Researcher: The target is an XRE family transcriptional regulator from bacteria: MNNTTEQHLGSSFEDFLREESLLEETTAIATKRVLAWQIAEAMKKQNLTKTEMANKMQTNRASLNRLLDGNDTSLTLMTLAKAAAVLGLKVNIELVSLNEKLSSSAVDI

The starting minibinder is: SKKEEELLNKIVKLLRRFRKAKKRGDKTAQKKIKKELFKVMNELVGEAGVDIDVEEFMEKGNADDLIDELPKKGNQKNPQIAKYLIIIVILLNQ

Modelled complex:
Amino acid sequence: MNNTTEQHLGSSFEDFLREESLLEETTAIATKRVLAWQIAEAMKKQNLTKTEMANKMQTNRASLNRLLDGNDTSLTLMTLAKAAAVLGLKVNIELVSLNEKLSSSAVDI
Amino acid sequence: SKKEEELLNKIVKLLRRFRKAKKRGDKTAQKKIKKELFKVMNELVGEAGVDIDVEEFMEKGNADDLIDELPKKGNQKNPQIAKYLIIIVILLNQ
Repeated sequence: MNNTTEQHLGSSFEDFLREESLLEETTAIATKRVLAWQIAEAMKKQNLTKTEMANKMQTNRASLNRLLDGNDTSLTLMTLAKAAAVLGLKVNIELVSLNEKLSSSAVDI
Repeated sequence: SKKEEELLNKIVKLLRRFRKAKKRGDKTAQKKIKKELFKVMNELVGEAGVDIDVEEFMEKGNADDLIDELPKKGNQKNPQIAKYLIIIVILLNQ
């Protein structure tokens, strides 16, 4: 009868990106743009200037500018943690299986 | 949602056609497929409850502005859809 296969009609968007060798780069950029926006928005809501933010993070202005640059994907976990601590934000990161082995309630930034 | 998945599957099919047209240098096909993609992307943002006119941004050449608006207007309700739309815009703006 019908063969059970891993192929899906209409392949998921991420499968398409993988087939085109785009998955890692595009995922990193899109994730960074959302993170950069979240950090900038939190700074705005707390009336923090870039100078004040960099000082509270104990980092320089250039590092903060890279953090806020949505096209710069060289973010470290330490830098993200420092920004979250200053802004009173919680970081939730999970690797989710496409096979539903793991479920996640984390917001994908 | 089921409707969001259907729209994403439609976008994938259109992106495959777009990239084939780009690879062969067929600018007429690229333009035609882009216009259809913008319409389906508008359906997707509408289904996700995001108040953005994708077609308007992309037709005016304001792709960077669209990418900045997507997290603003859709992030808390549909962050995964916002991420996918950012990627689609990046691919179409190359």

Every structure and binding outcome here is computed rather than measured.

The first mutant is N9H/R16Y. In binder helix 1, Asn9 has no steady target contact, while Arg16 rests on target Phe16 and forms a salt bridge with Glu19. How would binding shift?

Modeller: It would likely weaken, so the starting design remains the baseline. His9 hydrogen-bonds to target Ser12. Tyr16 still rests on target Phe16 but offers Glu19 a hydrogen bond in place of the salt bridge, which may be a poor trade.

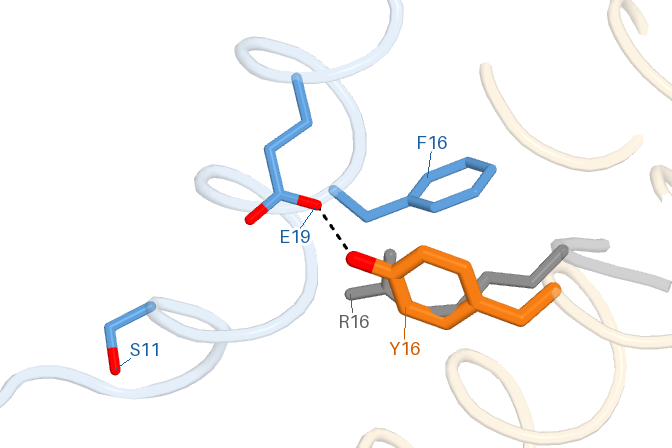
R16Y beside target Ser11, Phe16 and Glu19, with the old side chain gray, the new one orange and target residues blue. The close-ups each come from a single predicted structure, whose polar contacts are dashed; only those that persist from model to model count as bonds in the text.

Researcher: Assess whether N9H/L91I damages binding. The same Asn9 substitution now accompanies one at Leu91, in helix 5, which lies against target Leu22.

Modeller: It doesn't; predicted binding is stable, and the baseline stays. His9 only grazes target Ser12, Ile91 keeps the Leu22 contact, and binder Pro71 picks up target Val34. A similarly sized hydrophobe seems acceptable at 91, and R16Y becomes the likelier cause of the previous loss.

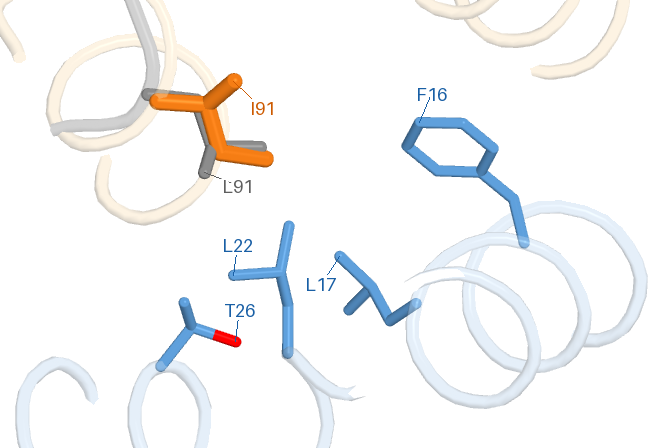
L91I with target Phe16, Leu17, Leu22 and Thr26.

Researcher: Does R19A/I86V make the association less stable? Arg19 lies against target Phe16 and Glu20, forming a salt bridge with the latter, and Ile86 touches target Ala30.

Modeller: Yes, it is predicted to be far less stable, and no reliable bound arrangement emerges. Alanine lacks arginine's reach and charge, and valine is shorter than isoleucine, so either could contribute.

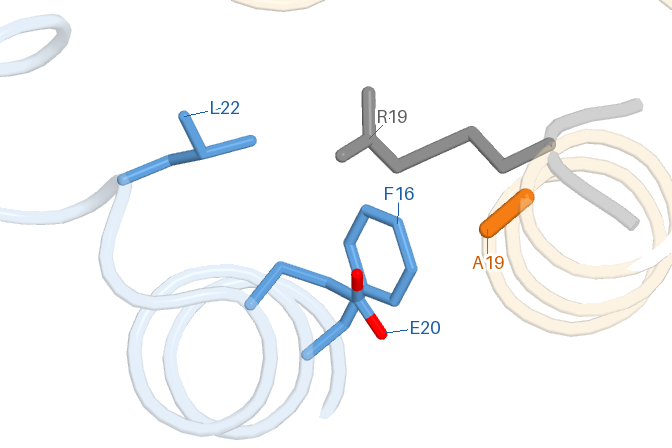
R19A with target Phe16, Glu20 and Leu22.

Researcher: Binder Pro71, in helix 4, sits against target Trp37, and Leu91 against target Leu22. Does P71M/L91Y gain or lose affinity?

Modeller: It loses a great deal of predicted affinity, and the binder cannot be placed with confidence. Since isoleucine is tolerated at 91, tyrosine may be too bulky or polar there, though Met71 could also be responsible.

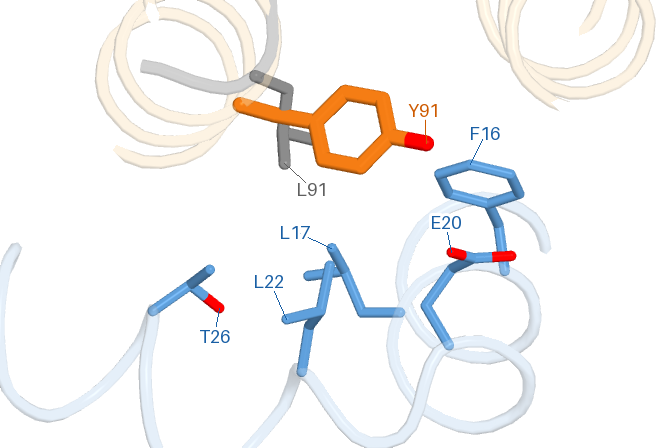
L91Y with target Phe16, Leu17, Glu20, Leu22 and Thr26.

Researcher: Should L15H/K83L be considered a downgrade? Leu15 nestles against target Phe13 and Phe16, and Lys83 against target Ala30.

Modeller: Yes, a large predicted downgrade, with no trustworthy pose to inspect. A polar histidine plausibly suits those two phenylalanines less well than leucine does, but its effect cannot be separated from that of K83L.

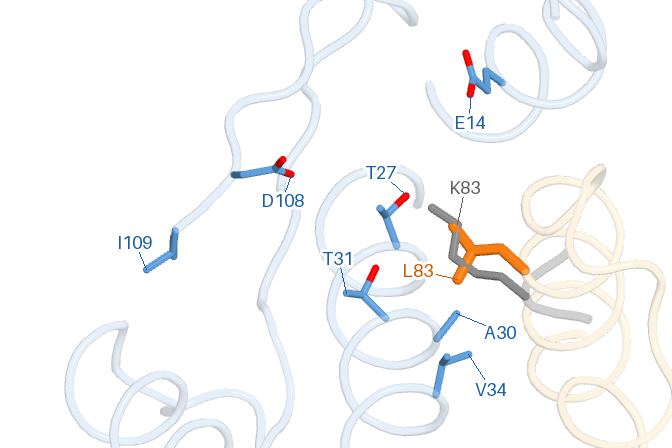
K83L with nearby target residues, including Thr27, Ala30, Thr31 and Val34.

Researcher: How would binding shift with K83N/Y84W? Lys83 touches target Ala30, while Tyr84 lies against target Phe13 and Glu14 and hydrogen-bonds to that glutamate.

Modeller: It would likely weaken sharply. Asn83 only brushes target Ala30 and Val34. Trp84 meets target Gly10 and Phe13 but loses Glu14. The missing tyrosine hydroxyl and the thinner packing at 83 may both matter.

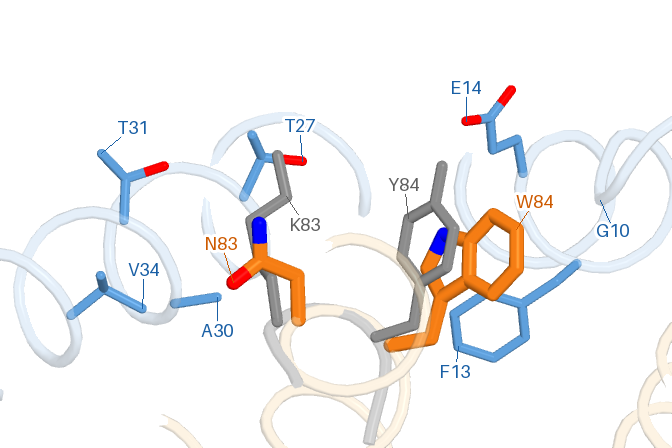
Y84W and K83N with target residues including Gly10, Phe13, Glu14, Ala30 and Val34.

Researcher: Assess whether R19M/I87H damages binding. Arg19 contacts target Phe16 and pairs with Glu20; Ile87 sits among target Phe13, Leu17, Thr26 and Ala30.

Modeller: It does; predicted binding suffers badly, leaving no dependable picture of the complex. Methionine cannot form the salt bridge, and histidine would bring polar atoms into a largely hydrophobic site. Either might explain the loss.

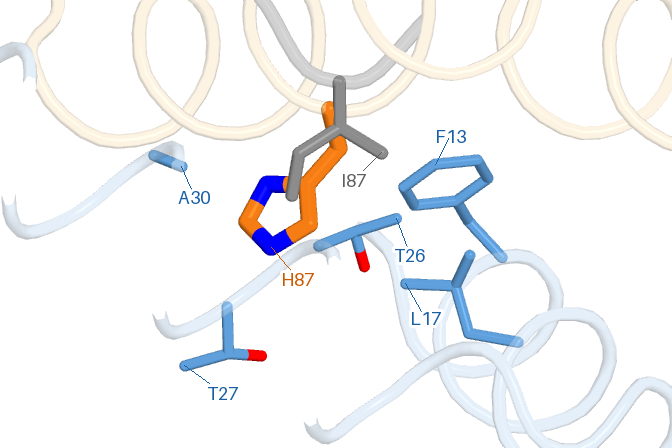
I87H with target Phe13, Leu17, Thr26, Thr27 and Ala30.

Researcher: Does R19K/Y84N make the association less stable? Each old residue engages a ring and an acid on the target: Phe16 and Glu20 for Arg19, Phe13 and Glu14 for Tyr84.

Modeller: Yes, the modelled association is less stable. Lys19 keeps the salt bridge to target Glu20 but loses Phe16, and Asn84 keeps target Phe13 but loses Glu14. Binder Leu15, Asn75 and Leu91 also come away from target Phe13, Trp37 and Leu22, respectively. The smaller side chains may loosen the whole fit even though the charge survives.

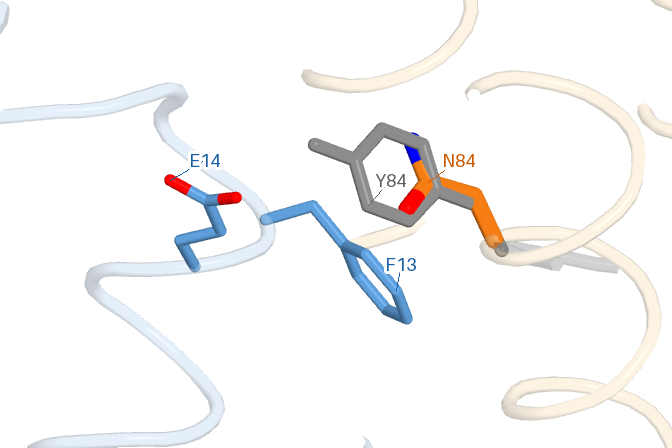
Y84N with target Phe13 and Glu14.

Researcher: Binder Asn75, in helix 4, touches target Trp37, and Pro79, in helix 5, has no steady partner. Does N75L/P79L gain or lose affinity?

Modeller: It gains predicted affinity and becomes the baseline. Leu75 makes no steady target contact here, while Leu79 reaches target Val34. That new hydrophobic contact may help, as might removing a proline from a helix, but neither substitution is tested alone.

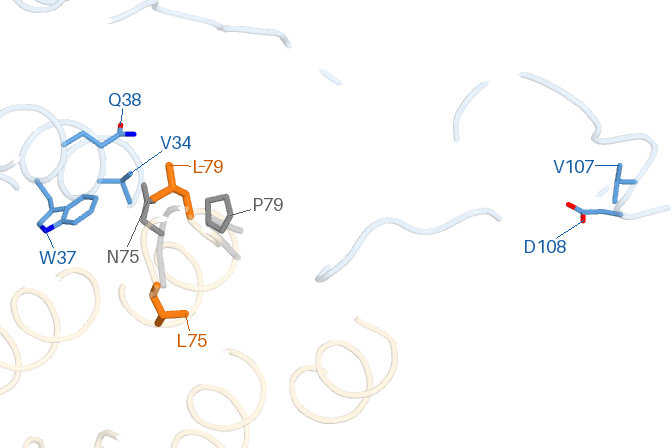
N75L and P79L with target residues including Val34, Trp37 and Gln38.

Researcher: Is I81V/I88V a downgrade from this new baseline? In it, Ile81 rests on target Leu9, and Ile88 on target Phe13.

Modeller: Yes, a predicted downgrade. Val81 scarcely reaches target Leu9, although Val88 still meets Phe13. Each side chain is a carbon shorter, suggesting that at least one of these sites needs isoleucine's full reach.

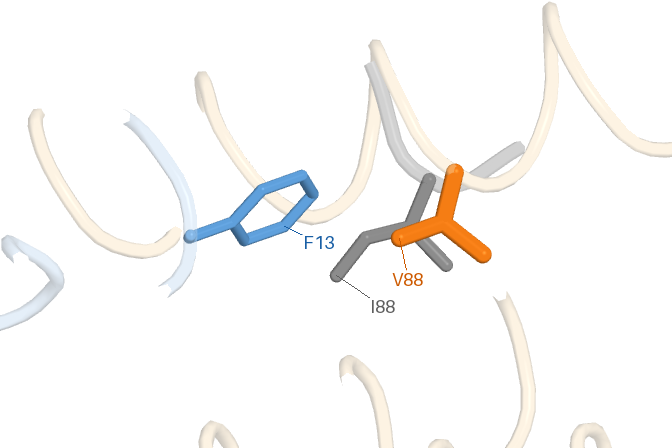
I88V with target Phe13.

Researcher: How would binding shift with I86W/I90M? Ile86 now contacts target Ala30 and Arg33, and Ile90 contacts target Ile29.

Modeller: It would likely weaken greatly. Trp86 spreads over target Ile29, Ala30 and Arg33, and Met90 keeps Ile29, but binder Ile67 loses target Arg33. The large indole may disrupt neighbouring packing, though the more flexible methionine could share the blame.

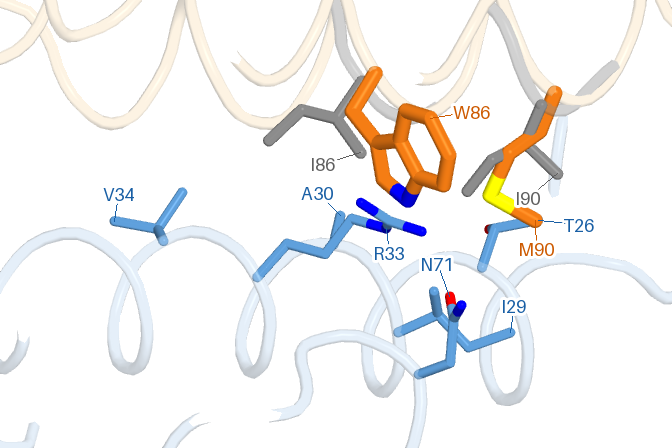
I86W and I90M with target residues including Ile29, Ala30 and Arg33.

Researcher: Assess whether L15F/L91K damages binding. Leu15 sits against target Phe13 and Phe16, while Leu91 now only skims target Phe16, Leu17 and Leu22.

Modeller: It does; computed binding suffers severely, and no convincing pose remains. Phenylalanine may crowd the target's rings, and lysine would put a charge beside hydrophobic side chains.

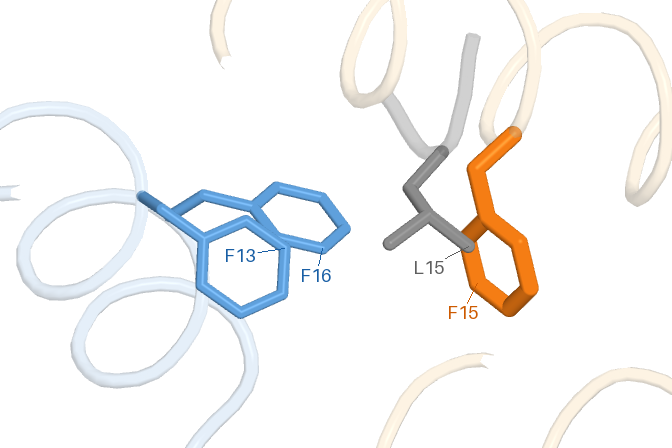
L15F with target Phe13 and Phe16.

Researcher: Does L79F/I86S make the association less stable? Leu79 touches target Val34, and Ile86 touches target Ala30 and Arg33.

Modeller: Yes, it is expected to be less stable. Yet Phe79 reaches target Thr31, Val34, Leu35 and Gln38, and binder Leu8, Leu70 and Gln76 gain target Phe13, Trp37 and Gln38, respectively. Ser86 keeps only target Ala30. The added contacts don't explain the result; perhaps losing hydrophobic bulk at 86 outweighs them.

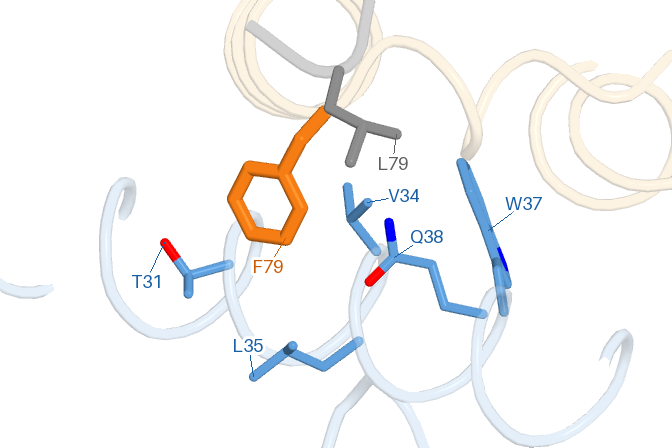
L79F with target Thr31, Val34, Leu35, Trp37 and Gln38.

Researcher: Binder Pro71 rests on target Trp37, and Lys83 on target Ala30 and Val34. Does P71M/K83V gain or lose affinity?

Modeller: Neither; predicted affinity is conserved, and the baseline stays. Met71 covers target Val34 and Trp37, while Val83 keeps only target Ala30, so a gain and a loss may cancel. Tolerance of Met71 here also points toward tyrosine as the trouble in P71M/L91Y.

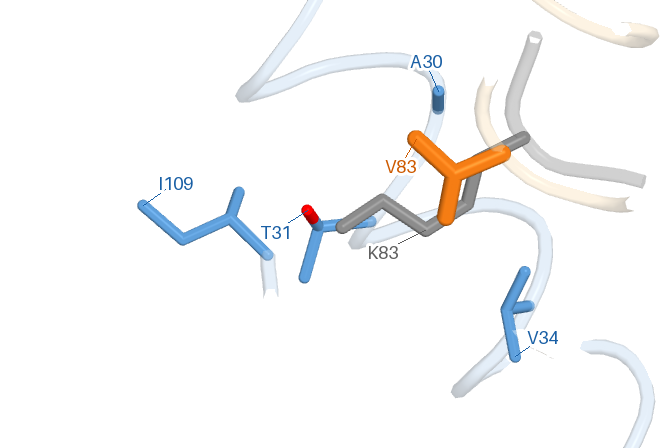
K83V with target Ala30, Thr31, Val34 and Ile109.

Researcher: Should E5Q/Q76K count as a downgrade? Glu5 lies against target Leu9, and Gln76 has no lasting target contact.

Modeller: Yes, it is a predicted downgrade. Gln5 hydrogen-bonds to the backbone of target Gln7 instead of resting on Leu9, and Lys76 meets target Trp37. Giving up Leu9 may cost more than these contacts return, which would fit the I81V/I88V result.

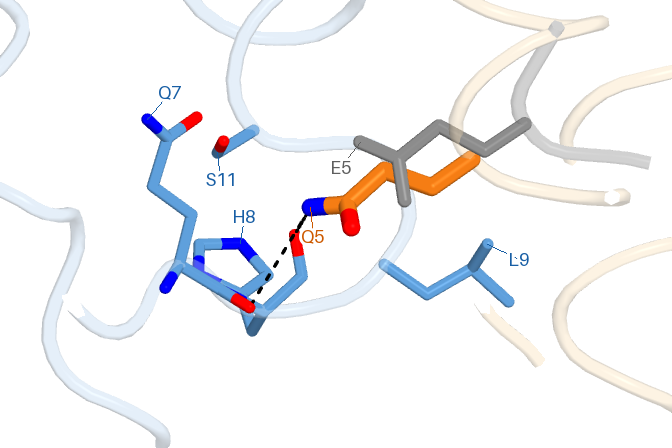
E5Q with target Gln7, His8, Leu9 and Ser11.

Researcher: How would binding shift with F57Y/P71I? Phe57, in helix 3, has no steady target contact, and Pro71 touches target Trp37.

Modeller: It would probably strengthen, and this mutant becomes the baseline. Tyr57 still has no steady partner on the target, whereas Ile71 spans target Arg33, Val34 and Trp37. Binder Asp68 gains target Trp37, while Lys83 loses target Ala30. Broader hydrophobic packing at 71 is the likely reason, though an indirect contribution from Tyr57 remains possible.

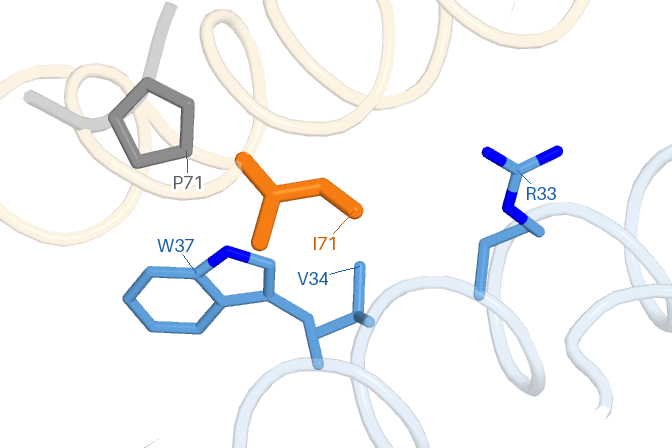
P71I with target Arg33, Val34 and Trp37, the old binder laid onto the new pose.

Researcher: Assess whether V12T/K72E damages binding. Val12 contacts target Phe13 and Phe16, and Lys72 contacts target Trp37.

Modeller: It doesn't; predicted binding is stable, and the baseline is unchanged. Thr12 and Glu72 keep those same partners. Binder Lys23 gains a salt bridge to target Glu20, while Arg19 loses its packing against that glutamate. Threonine probably preserves valine's branched shape, and the contact at 72 may depend more on the side chain's carbons than its charge.

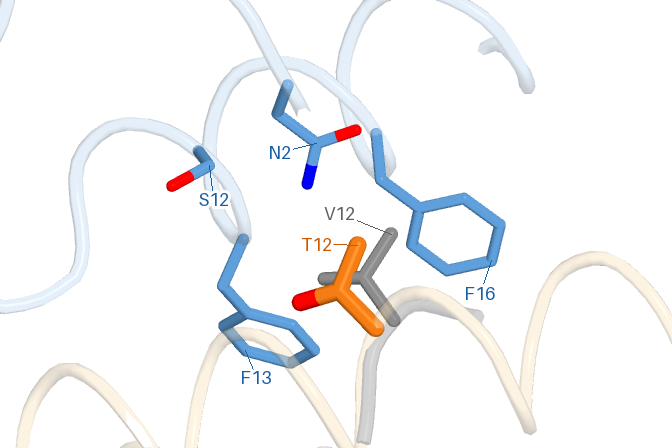
V12T with target Asn2, Ser12, Phe13 and Phe16.

Researcher: Does D64T/L91A make the association less stable? Asp64 forms a salt bridge with target Arg33, and Leu91 lightly brushes target Leu17, Leu22 and Thr26.

Modeller: Yes, it is predicted to be much less stable. Thr64 has no steady target contact, and Ala91 just grazes target Leu22 and Thr26. Binder Ile90 gains target Thr26 and Ala30, and Gln94 gains target Leu22, without making up the difference. The lost salt bridge, the smaller hydrophobe or both may be responsible.

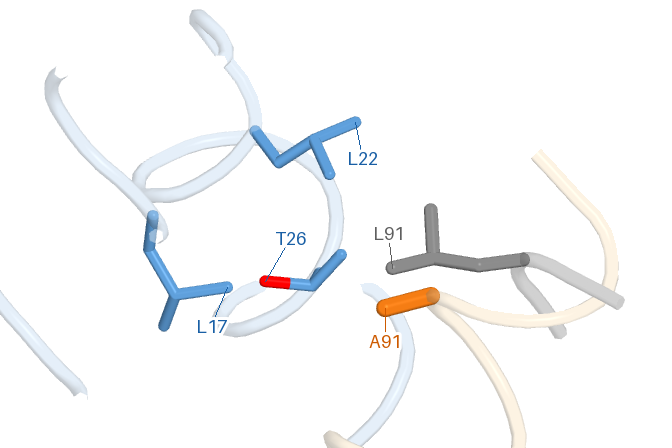
L91A with target Leu17, Leu22 and Thr26.

Researcher: Which design is best overall?

Modeller: The one carrying F57Y/P71I/N75L/P79L, which is predicted to bind far better than the start, with a confidently modelled interface: SKKEEELLNKIVKLLRRFRKAKKRGDKTAQKKIKKELFKVMNELVGEAGVDIDVEEYMEKGNADDLIDELIKKGLQKNLQIAKYLIIIVILLNQ

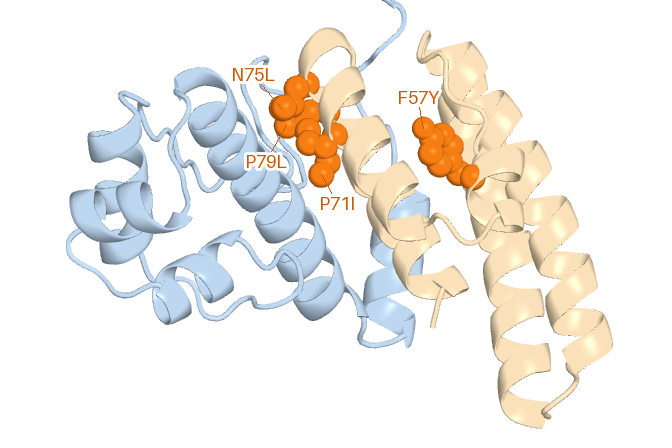
The final complex, with the target pale blue, the binder pale orange and side chains that differ from the start as orange spheres.

Researcher: What does this target want from a binder?

Modeller: The predictions favor closely fitted, mostly hydrophobic side chains over target Leu9, Phe13 and Phe16, supplied by binder Val12, Leu15, Ile81, Ile87 and Ile88. They also favor medium-sized hydrophobes along the target helix from Ile29 to Gln38: binder Ile86, Ile90, Ile71 and the leucines at 75 and 79. In the final model Leu75 meets target Trp37 and Gln38 while Leu79 has no steady contact, so which leucine matters more is unresolved.

Around that packing, they favor keeping binder Arg16 and Arg19 opposite target Glu19 and Glu20, binder Tyr84 bonded to target Glu14, and binder Asp64 opposite target Arg33. Threonine at 12, glutamate at 72, valine at 83 and isoleucine at 91 appear tolerated.

Because the substitutions come in pairs, individual blame is tentative. Still, the predictions disfavor breaking those polar pairings, shortening the isoleucines, placing histidine at 15 or 87, introducing large rings at 15, 86 or 91, and making 91 tiny or charged.